Editing a minibinder against a pyridoxamine 5'-phosphate oxidase domain protein

The target was a pyridoxamine 5'-phosphate oxidase N-terminal domain-containing protein from Actinomycetota.

Target sequence: MGKLNDDAKELLSQPIHAWVTTVRPDGSLHSTVVWVDVDGDDVIFNTAVGRAKERHLRNDPRVSVSVLDPKDAFHLVSVSGTGELELEGADAVIDGLAKKYLGVDSYPYRQPGEQRITVRVRPDQVIYSPGS

Starting binder sequence: MLKIPVYFDAEGVSQGELEKLRAEAVKLVRAARKLGIEVEPNFKSDDPDDKVMFKSAVLSLAKQ

This is the structural model for those sequences.
């Protein structure tokens, strides 16, 4: 089943940090911590053009996103799917994520000359555990 | 202020193992604060976003 239910969306909407896993060109896995949000039926996160996650997704769009409730280790959502790269609106997305996670109106850690890019994860498989 | 870096390299490590390492970083931050020491966790990456987001994760959890 490849859709987020309402409970999974609720968990993903909280400012809980996510692990994202992408696939390197040699087939090995690359895992990093990201800020995430829900947009409709999709999970979104944000990076910049040229970064490792962006390069991996251009080569192999498979991606996994996992969020674990820090208050209940059995309350979790794990999403596997394909990541689509979206340039349009990406500055607003990282600013919205900075508001969600840091409480600030814009992402204050931009690097000179970077171009933000959003990854839209379209779920193929969703594992949701409602916890204890 | 003493900075104690905690480095996470994601090659070949499961998400569950990475979560355990984050939990240990949270314990370290909490323990150091009881001693009046501020620890800054660092995710090993050439991507500055990774450092920011890992640090925000550890510090957010350490408040709870």
């Amino acid at each position: 089943m490849g859709k987020l239910n309402d409970d999974a969306k609720e968990l993903l909407s909280q400012p809980i940090h996510a692990w994202v896993t992408t696939v390197r060109p040699d087939g090995s896995l690359h895992s990093t911590v990201v800020w995430v949000d829900v947009d409709g039926d999709d999970v979104i996160f944000n990076t910049a053009v040229g970064r490792a996650k962006e390069r991996h997704l251009r080569n192999d769009p498979r991606v996994s996103v996992s969020v674990l409730d820090p208050k209940d280790a059995f309350h979790l959502v794990s999403v596997s799917g394909t990541g689509e790269l979206e340039l349009e609106g990406a500055d607003a997305v990282i600013d919205g994520l900075a508001k969600k996670y840091l409480g600030v109106d814009s992402y204050p850690y931009r690097q000179p000359g970077e171009q933000r890019i959003t990854v839209r994860v379209r779920p193929d498989q969703v594992i949701y555990s409602p916890g204890s | 202020m003493l900075k104690i870096p905690v480095y996470f390299d994601a090659e070949g490590v499961s998400q569950g193992e990475l979560e355990k390492l984050r939990a240990e970083a949270v314990k370290l931050v909490r323990a150091a604060r009881k001693l009046g020491i501020e620890v800054e966790p660092n995710f090993k990456s050439d991507d500055p976003d990774d450092k920011v987001m890992f640090k925000s994760a550890v510090l957010s959890l350490a408040k709870q």

Every structure and every effect on binding described here was computed by a model, not measured.

1. The first step combined Glu11→Lys/Leu18→Pro/Met53→Tyr/Leu61→Ala in the binder. Glu11 had formed a salt bridge with target Arg24, while Leu18 lay against target Trp19, Met53 against Val33, Val34 and Trp35, and Leu61 against Pro70. From what the model said, these edits likely diminished binding greatly, and the starting sequence remained the working design. No reliable bound arrangement emerged. Proline may have disrupted the first helix, though any of the four edits could have contributed.

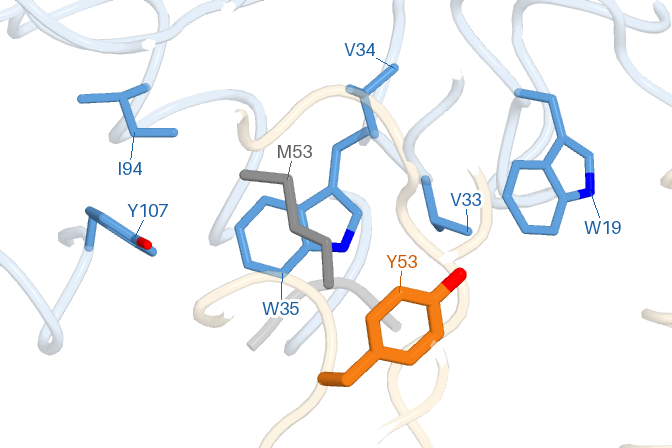
Met53→Tyr near target Val33, Val34 and Trp35, with the old side chain in gray, the new one in orange and target residues in blue. Here and below, any dashes link polar atoms that lie close in one sampled model; the text follows the consensus of the predictions, so the two can differ.

2. Glu19→Met/Val52→Glu/Phe54→Asn/Ala57→Leu changed both binder helices. Glu19 had hydrogen-bonded to target Trp19, Val52 had rested on target Trp35 and Tyr109, Phe54 on Val33, and Ala57 on His17. The predicted outcome for engagement of the target was a large loss, and the edits were dropped. The model could not place this variant with confidence. Putting polar groups at two hydrophobic contacts plausibly hurt, since they are costly to remove from water.

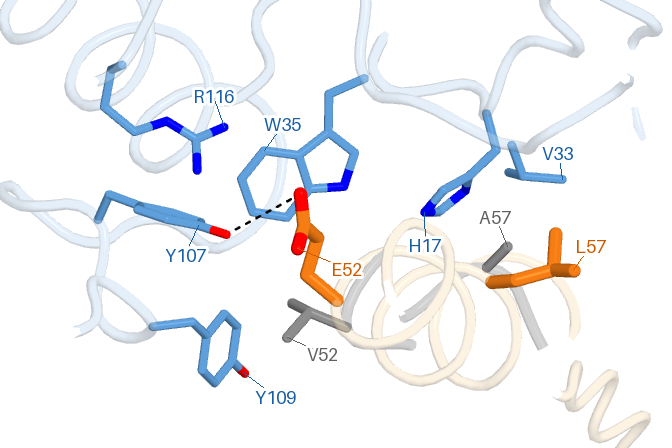
Val52→Glu and Ala57→Leu with target His17, Val33, Trp35 and Tyr109.

3. Asp49→Gly/Asp50→Ser replaced two acids early in the binder's second helix. Asp49 had made salt bridges with target Arg51 and Arg116 and a hydrogen bond to Tyr107; Asp50 had paired with target Lys53 and touched Thr32. The computed binding verdict was much worse, so both aspartates stayed. The variant's position was uncertain, but it had probably lost charge complementarity with this basic patch.

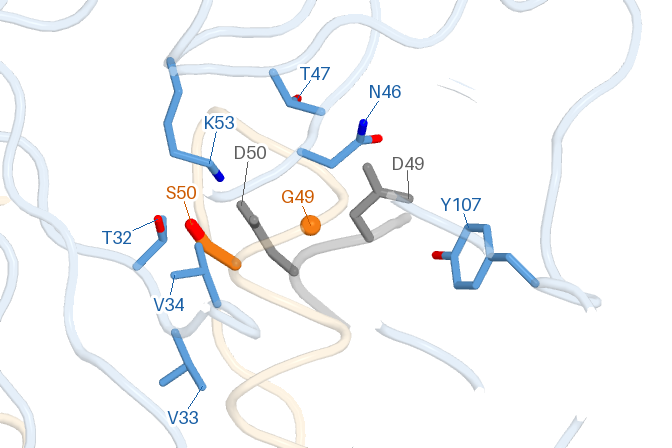
Asp49→Gly and Asp50→Ser with target Thr32, Lys53 and Tyr107.

4. Val13→Lys altered a binder loop residue that had no consistent contact with the target. Carrying this edit, the binder was predicted to bind far better than the working design, and Lys13 was carried forward. The lysine made no lasting contact either. Nearby, binder Gln15 gained packing and a hydrogen bond with target Ser31, while binder Met53 lost touch with target Val33. The loop may have helped seat the first helix, although the contacts offered no direct explanation.

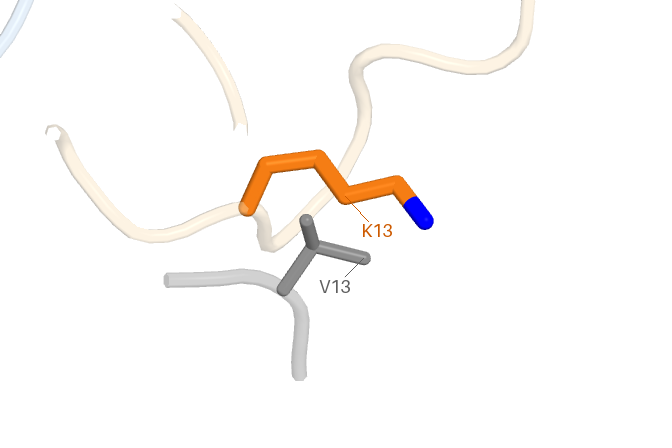
Val13→Lys, with no target residue close enough to be drawn.

5. Pro48→Trp/Asp49→Phe put two aromatic residues at the start of the second helix. Pro48 had nestled against target Arg51 and Gln111, and Asp49 had engaged target Arg51, Arg116 and Tyr107. Introducing the pair was expected to lower binding sharply, and it was not kept. No dependable complex was obtained. Phenylalanine cannot form salt bridges, and tryptophan may have been too bulky for the proline's place.

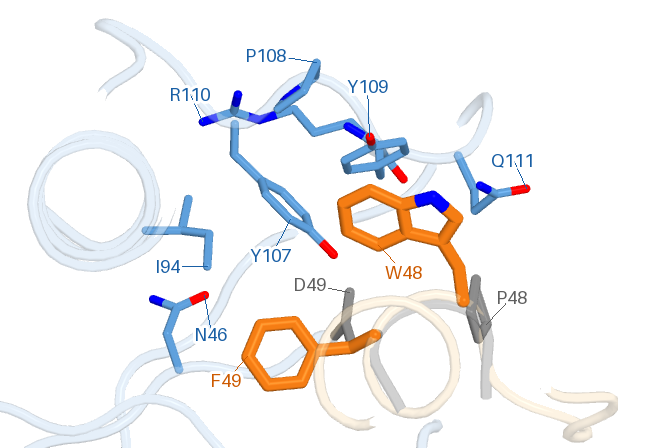
Pro48→Trp and Asp49→Phe with target Tyr107, Tyr109 and Gln111.

6. Asp47→Thr/Pro48→Arg/Asp49→Asn/Asp50→Glu rewrote four consecutive binder residues. The first three had all contacted target Arg51, the aspartates through salt bridges, and Asp50 had paired with target Lys53. According to the model, the set likely weakened binding severely, so the working design stood. The new contacts could not be assigned. Removing two negative charges and adding a positive one presumably suited the target's basic patch poorly.

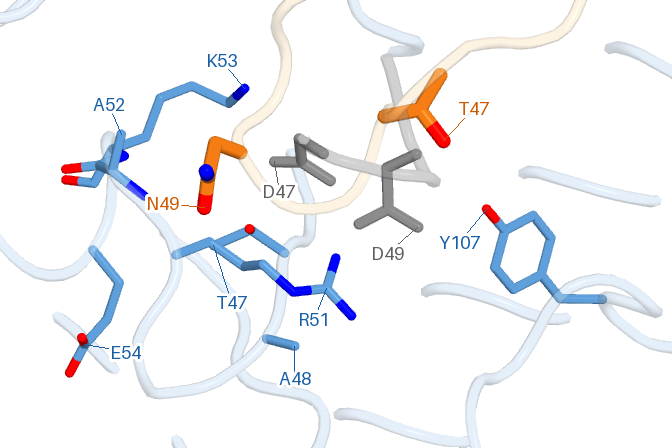
Asp47→Thr and Asp49→Asn with target Arg51, Lys53 and Tyr107.

7. Asp47→Ser changed only the loop residue preceding the second helix, which had leaned on target Arg51 and formed a salt bridge with it. For engagement of the target, the modelled outcome was a large loss, and Asp47 was retained. Serine merely grazed Arg51, and binder Arg22 also lost its packing against target Trp19. This single edit suggested that a small, neutral hydroxyl group could not substitute for the carboxylate.

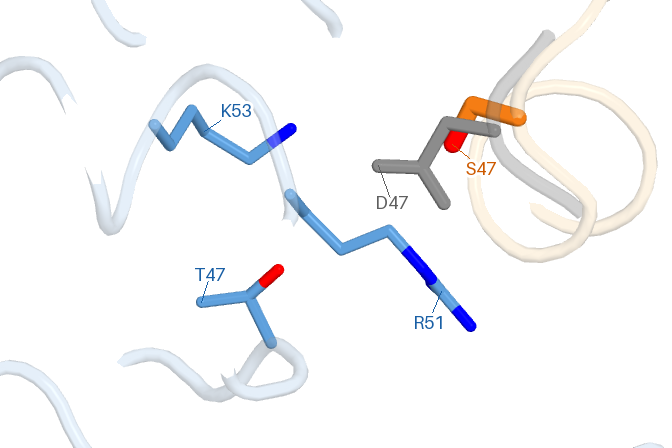
Asp47→Ser with target Thr47, Arg51 and Lys53.

8. Ser56→Asn/Ala57→Glu exchanged two small residues in the second helix. Ser56 had hydrogen-bonded to target His17 and Trp35, and Ala57 had sat against His17, bonding to it through the backbone. The verdict on predicted binding was a steep decline, and neither edit was adopted. The model found no convincing placement. The helix ran close to the target here, so longer side chains may have lacked room.

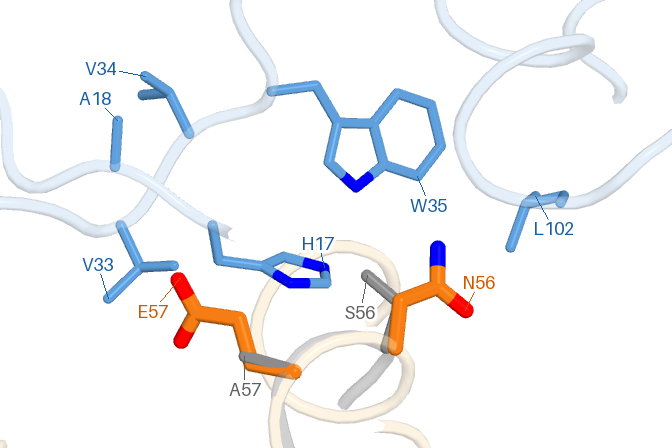
Ser56→Asn and Ala57→Glu with target His17, Trp35 and Leu102.

9. The next step combined Gln15→Val/Arg22→Leu/Met53→Gln/Leu61→Arg. Binder Gln15 and Arg22 had touched target Trp19, with Gln15 also hydrogen-bonding to target Ser31. Met53 had covered target Val34 and Trp35, and Leu61 had met Pro70. With these edits, the binder was predicted to bind far worse than the working design, and they were set aside. No trustworthy geometry resulted. Valine could not supply the side-chain bond to Ser31, but the loss could not be traced to one edit.

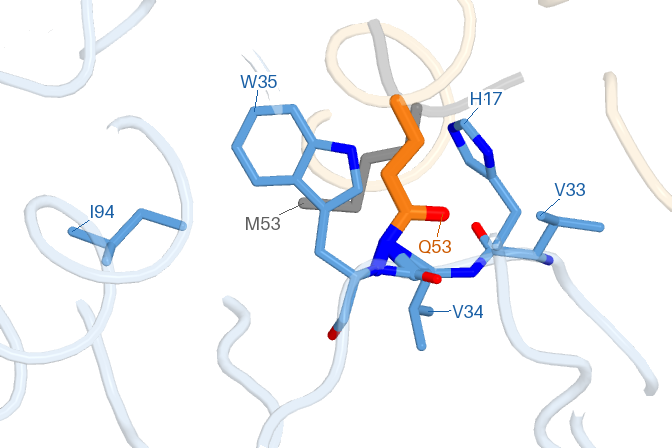
Met53→Gln with target His17, Val33, Val34 and Trp35.

10. Glu11→Lys/Met53→Gln paired two edits from earlier combinations. Binder Glu11 by now had no stable target contact, while Met53 lay against target Val34 and Trp35. Introducing the two was predicted to raise binding, and both entered the working design. Gln53 preserved the packing and added a hydrogen bond to the backbone of Trp35; Lys11 found no regular partner. Glutamine's similar reach and polar tip offered a plausible explanation, though neither edit was isolated. Evidently, an edit from a losing combination could still belong in a winning one.

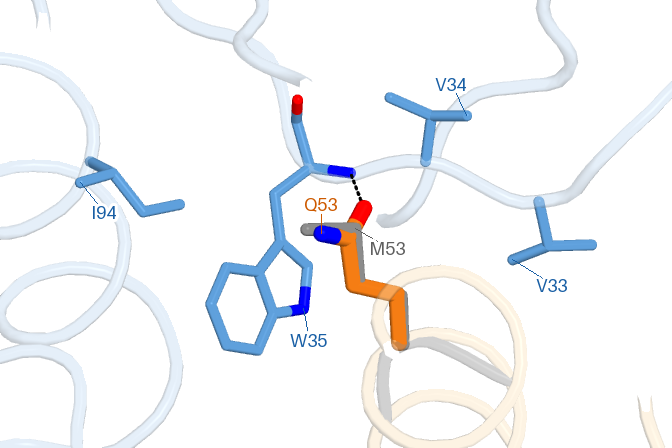
Met53→Gln with target Val33, Val34, Trp35 and Ile94.

11. Ser56→Phe/Leu61→Met changed the later part of the second helix, where Ser56 had bonded to target His17 and Trp35 and Leu61 had rested on target Pro70. By the model's account, the edits likely reduced binding greatly, and they were discarded. The bound arrangement was unresolved. As in step 8, the variant had a larger residue at position 56, consistent with a need for serine's compact hydroxyl, although that position was never changed alone.

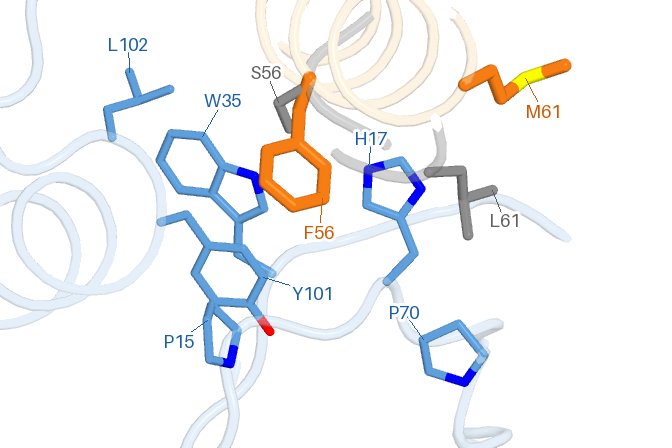
Ser56→Phe and Leu61→Met with target His17, Trp35 and Pro70.

12. Asp47→Tyr/Asp49→Phe placed aromatic rings where both binder aspartates had paired with target Arg51, and where Asp49 had also reached target Arg116 and Tyr107. The computed outcome for target engagement was a heavy loss, leaving the working design unchanged. No clear binding mode appeared. Aromatic rings can stack against arginine, but here they apparently could not replace the salt bridges.

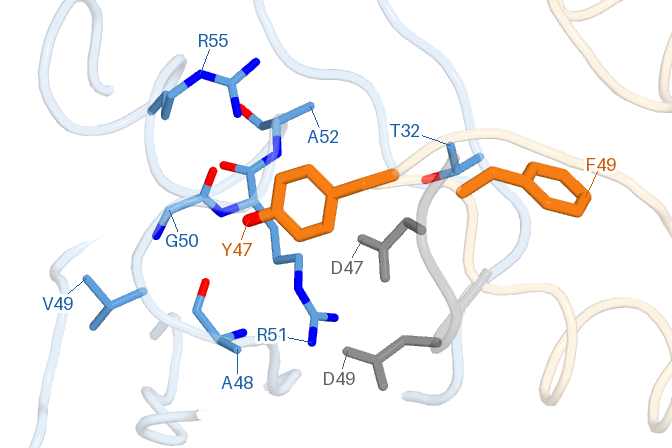
Asp47→Tyr and Asp49→Phe with target Thr32, Arg51 and Arg55.

13. Gln15→Tyr/Leu18→Asp/Asp49→Glu/Phe54→Val spanned both helices. Gln15 had contacted target Trp19 and Ser31, Leu18 had touched Trp19, Asp49 had held target Arg51, Arg116 and Tyr107, and Phe54 had covered Val33. The modelled binding verdict was far worse, and the set was rejected. Its contacts were too uncertain to read. Glutamate preserved the charge at position 49 but extended its reach, while positions 18 and 54 lost hydrophobic surface; any of these changes, or the tyrosine, might have mattered.

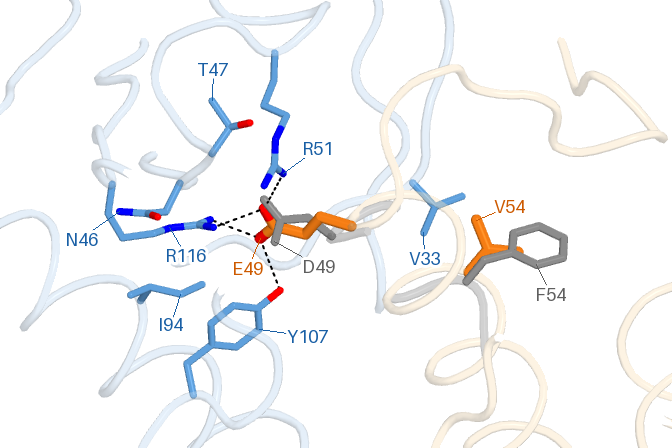
Asp49→Glu and Phe54→Val with target Val33, Arg51, Tyr107 and Arg116.

14. Gln15→Ile replaced a first-helix residue that had packed against target Trp19 and Ser31 and hydrogen-bonded to the serine. Carrying isoleucine, the binder was expected to bind much worse than the working design, so Gln15 stayed. Ile15 still touched both target residues, but the hydrogen bond was gone. This pointed to the glutamine's amide as the useful feature, with packing alone seemingly insufficient.

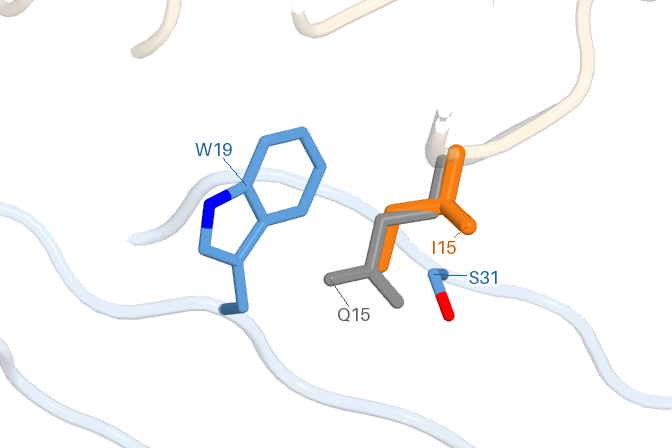
Gln15→Ile with target Trp19 and Ser31.

15. Ala32→Gly removed a methyl group from a first-helix position with no persistent target contact. Introducing it was predicted to leave binding about the same, and the working design kept alanine. Glycine likewise made no steady contact. It generally favors helices less than alanine does, but any such cost did not show at this site away from the interface.

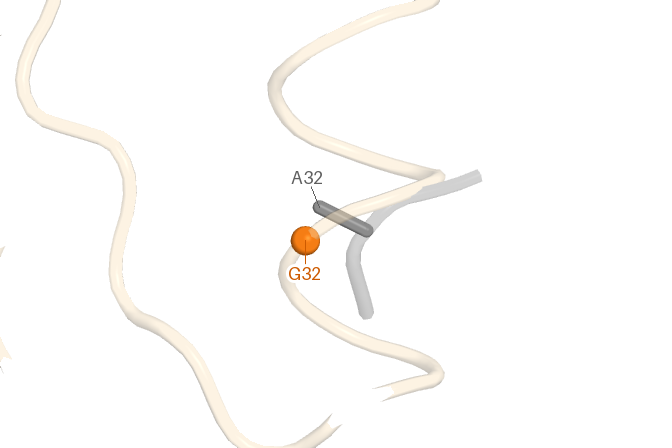
Ala32→Gly, with no target residue near enough to appear.

16. Glu19→Gln/Arg22→Met/Ala32→Gly/Ser45→Phe changed three first-helix positions and one in a loop. Glu19 had lain against target Trp19, Arg22 by now only brushed target Trp19 and Val33, and the other two had no regular target partner. From what the model said, the set likely enhanced binding, and all four edits were carried forward. Gln19 and Met22 both packed against Trp19, while Gly32 and Phe45 made no lasting contact. Methionine's flexible, nonpolar chain may have fitted the indole ring better, but its contribution was not tested separately.

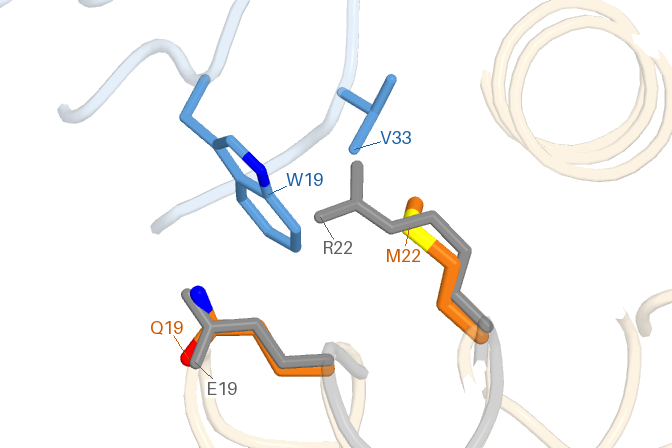
Glu19→Gln and Arg22→Met with target Trp19 and Val33.

17. Asp47→Leu/Asp49→Glu/Phe54→Ile/Gln64→Glu altered both binder aspartates that had paired with target Arg51, along with Phe54, which lay on target Val33, and Gln64, which lay on target Pro70. The predicted outcome for engagement was a large loss, and none was kept. The binder shifted: Leu47 met target Ala52 and Arg55, while Glu49 paired with target Lys53 and hydrogen-bonded to His30. Ile54 only skimmed target Thr32 and Val33, and Glu64 left Pro70. The new contacts apparently did not compensate for those lost, which included the arginine salt bridges.

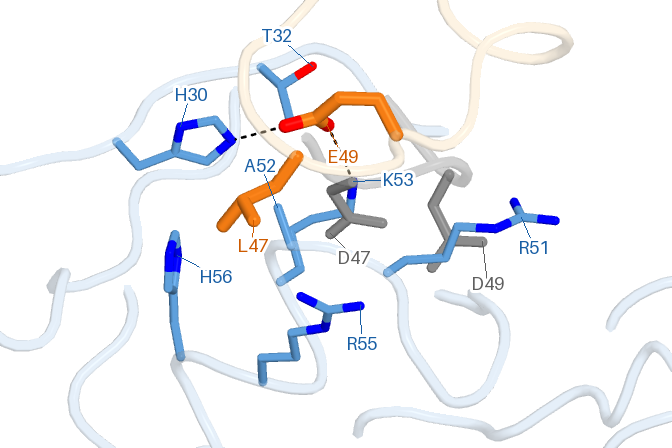
Asp47→Leu and Asp49→Glu with target His30, Arg51, Ala52, Lys53 and Arg55.

18. Leu18→Asn put a polar amide where the first helix had presented leucine to target Trp19. The computed verdict was that binding worsened, and Leu18 was retained. Asn18 made only glancing contact with the ring, suggesting that leucine's hydrophobic surface was better suited to covering it.

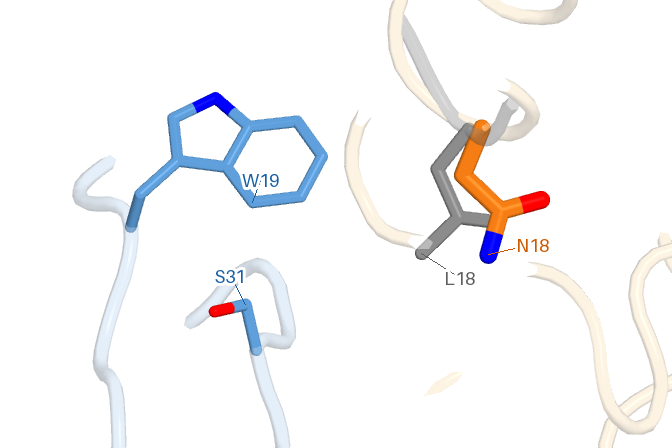
Leu18→Asn with target Trp19 and Ser31.

The best design overall came from step 16 and carried Glu11→Lys/Val13→Lys/Glu19→Gln/Arg22→Met/Ala32→Gly/Ser45→Phe/Met53→Gln. It had a confidently modelled interface and was predicted to bind far better than the start.

Final binder sequence: MLKIPVYFDAKGKSQGELQKLMAEAVKLVRAGRKLGIEVEPNFKFDDPDDKVQFKSAVLSLAKQ

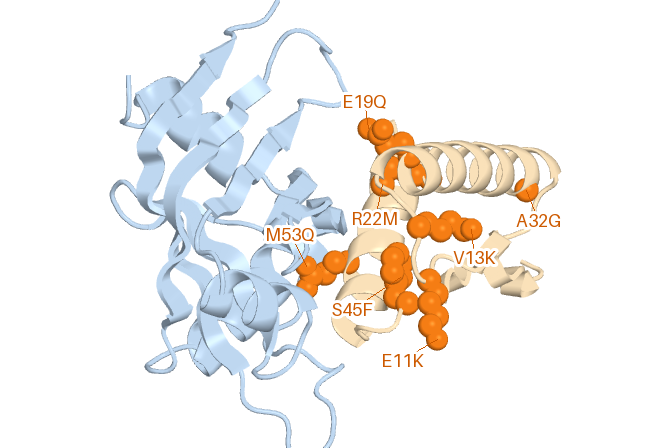
The whole final complex, with the target in pale blue, the binder in pale orange and side chains that differ from the start as orange spheres.

Against this target, the predictions favored an acidic cluster of binder Asp47, Asp49 and Asp50, arranged around Pro48 and facing target Arg51, Lys53 and Arg116. Every variant that altered this cluster fared much worse, including those using glutamate, though only Asp47 was tested alone. Around target Trp19, they favored nonpolar packing from binder Leu18 and possibly Met22, beside Gln19, together with an amide at position 15 that could hydrogen-bond to target Ser31.

Along the second helix, the favored design set hydrophobic Val52, Phe54 and Leu61 against target Trp35, Val33 and Pro70, respectively. It reached the Trp35 backbone with Gln53 and kept small Ser56 and Ala57 beside target His17. These preferences rested on combined edits and were less certain. Lysine at binder position 13 was strongly favored despite having no steady contact, so loops bordering the interface also deserved attention. The changes to avoid, by these predictions, were neutralizing the acidic cluster, removing the hydrogen bond at position 15, making Leu18 polar and, more tentatively, enlarging positions 56 and 57 or making positions 52 and 54 polar.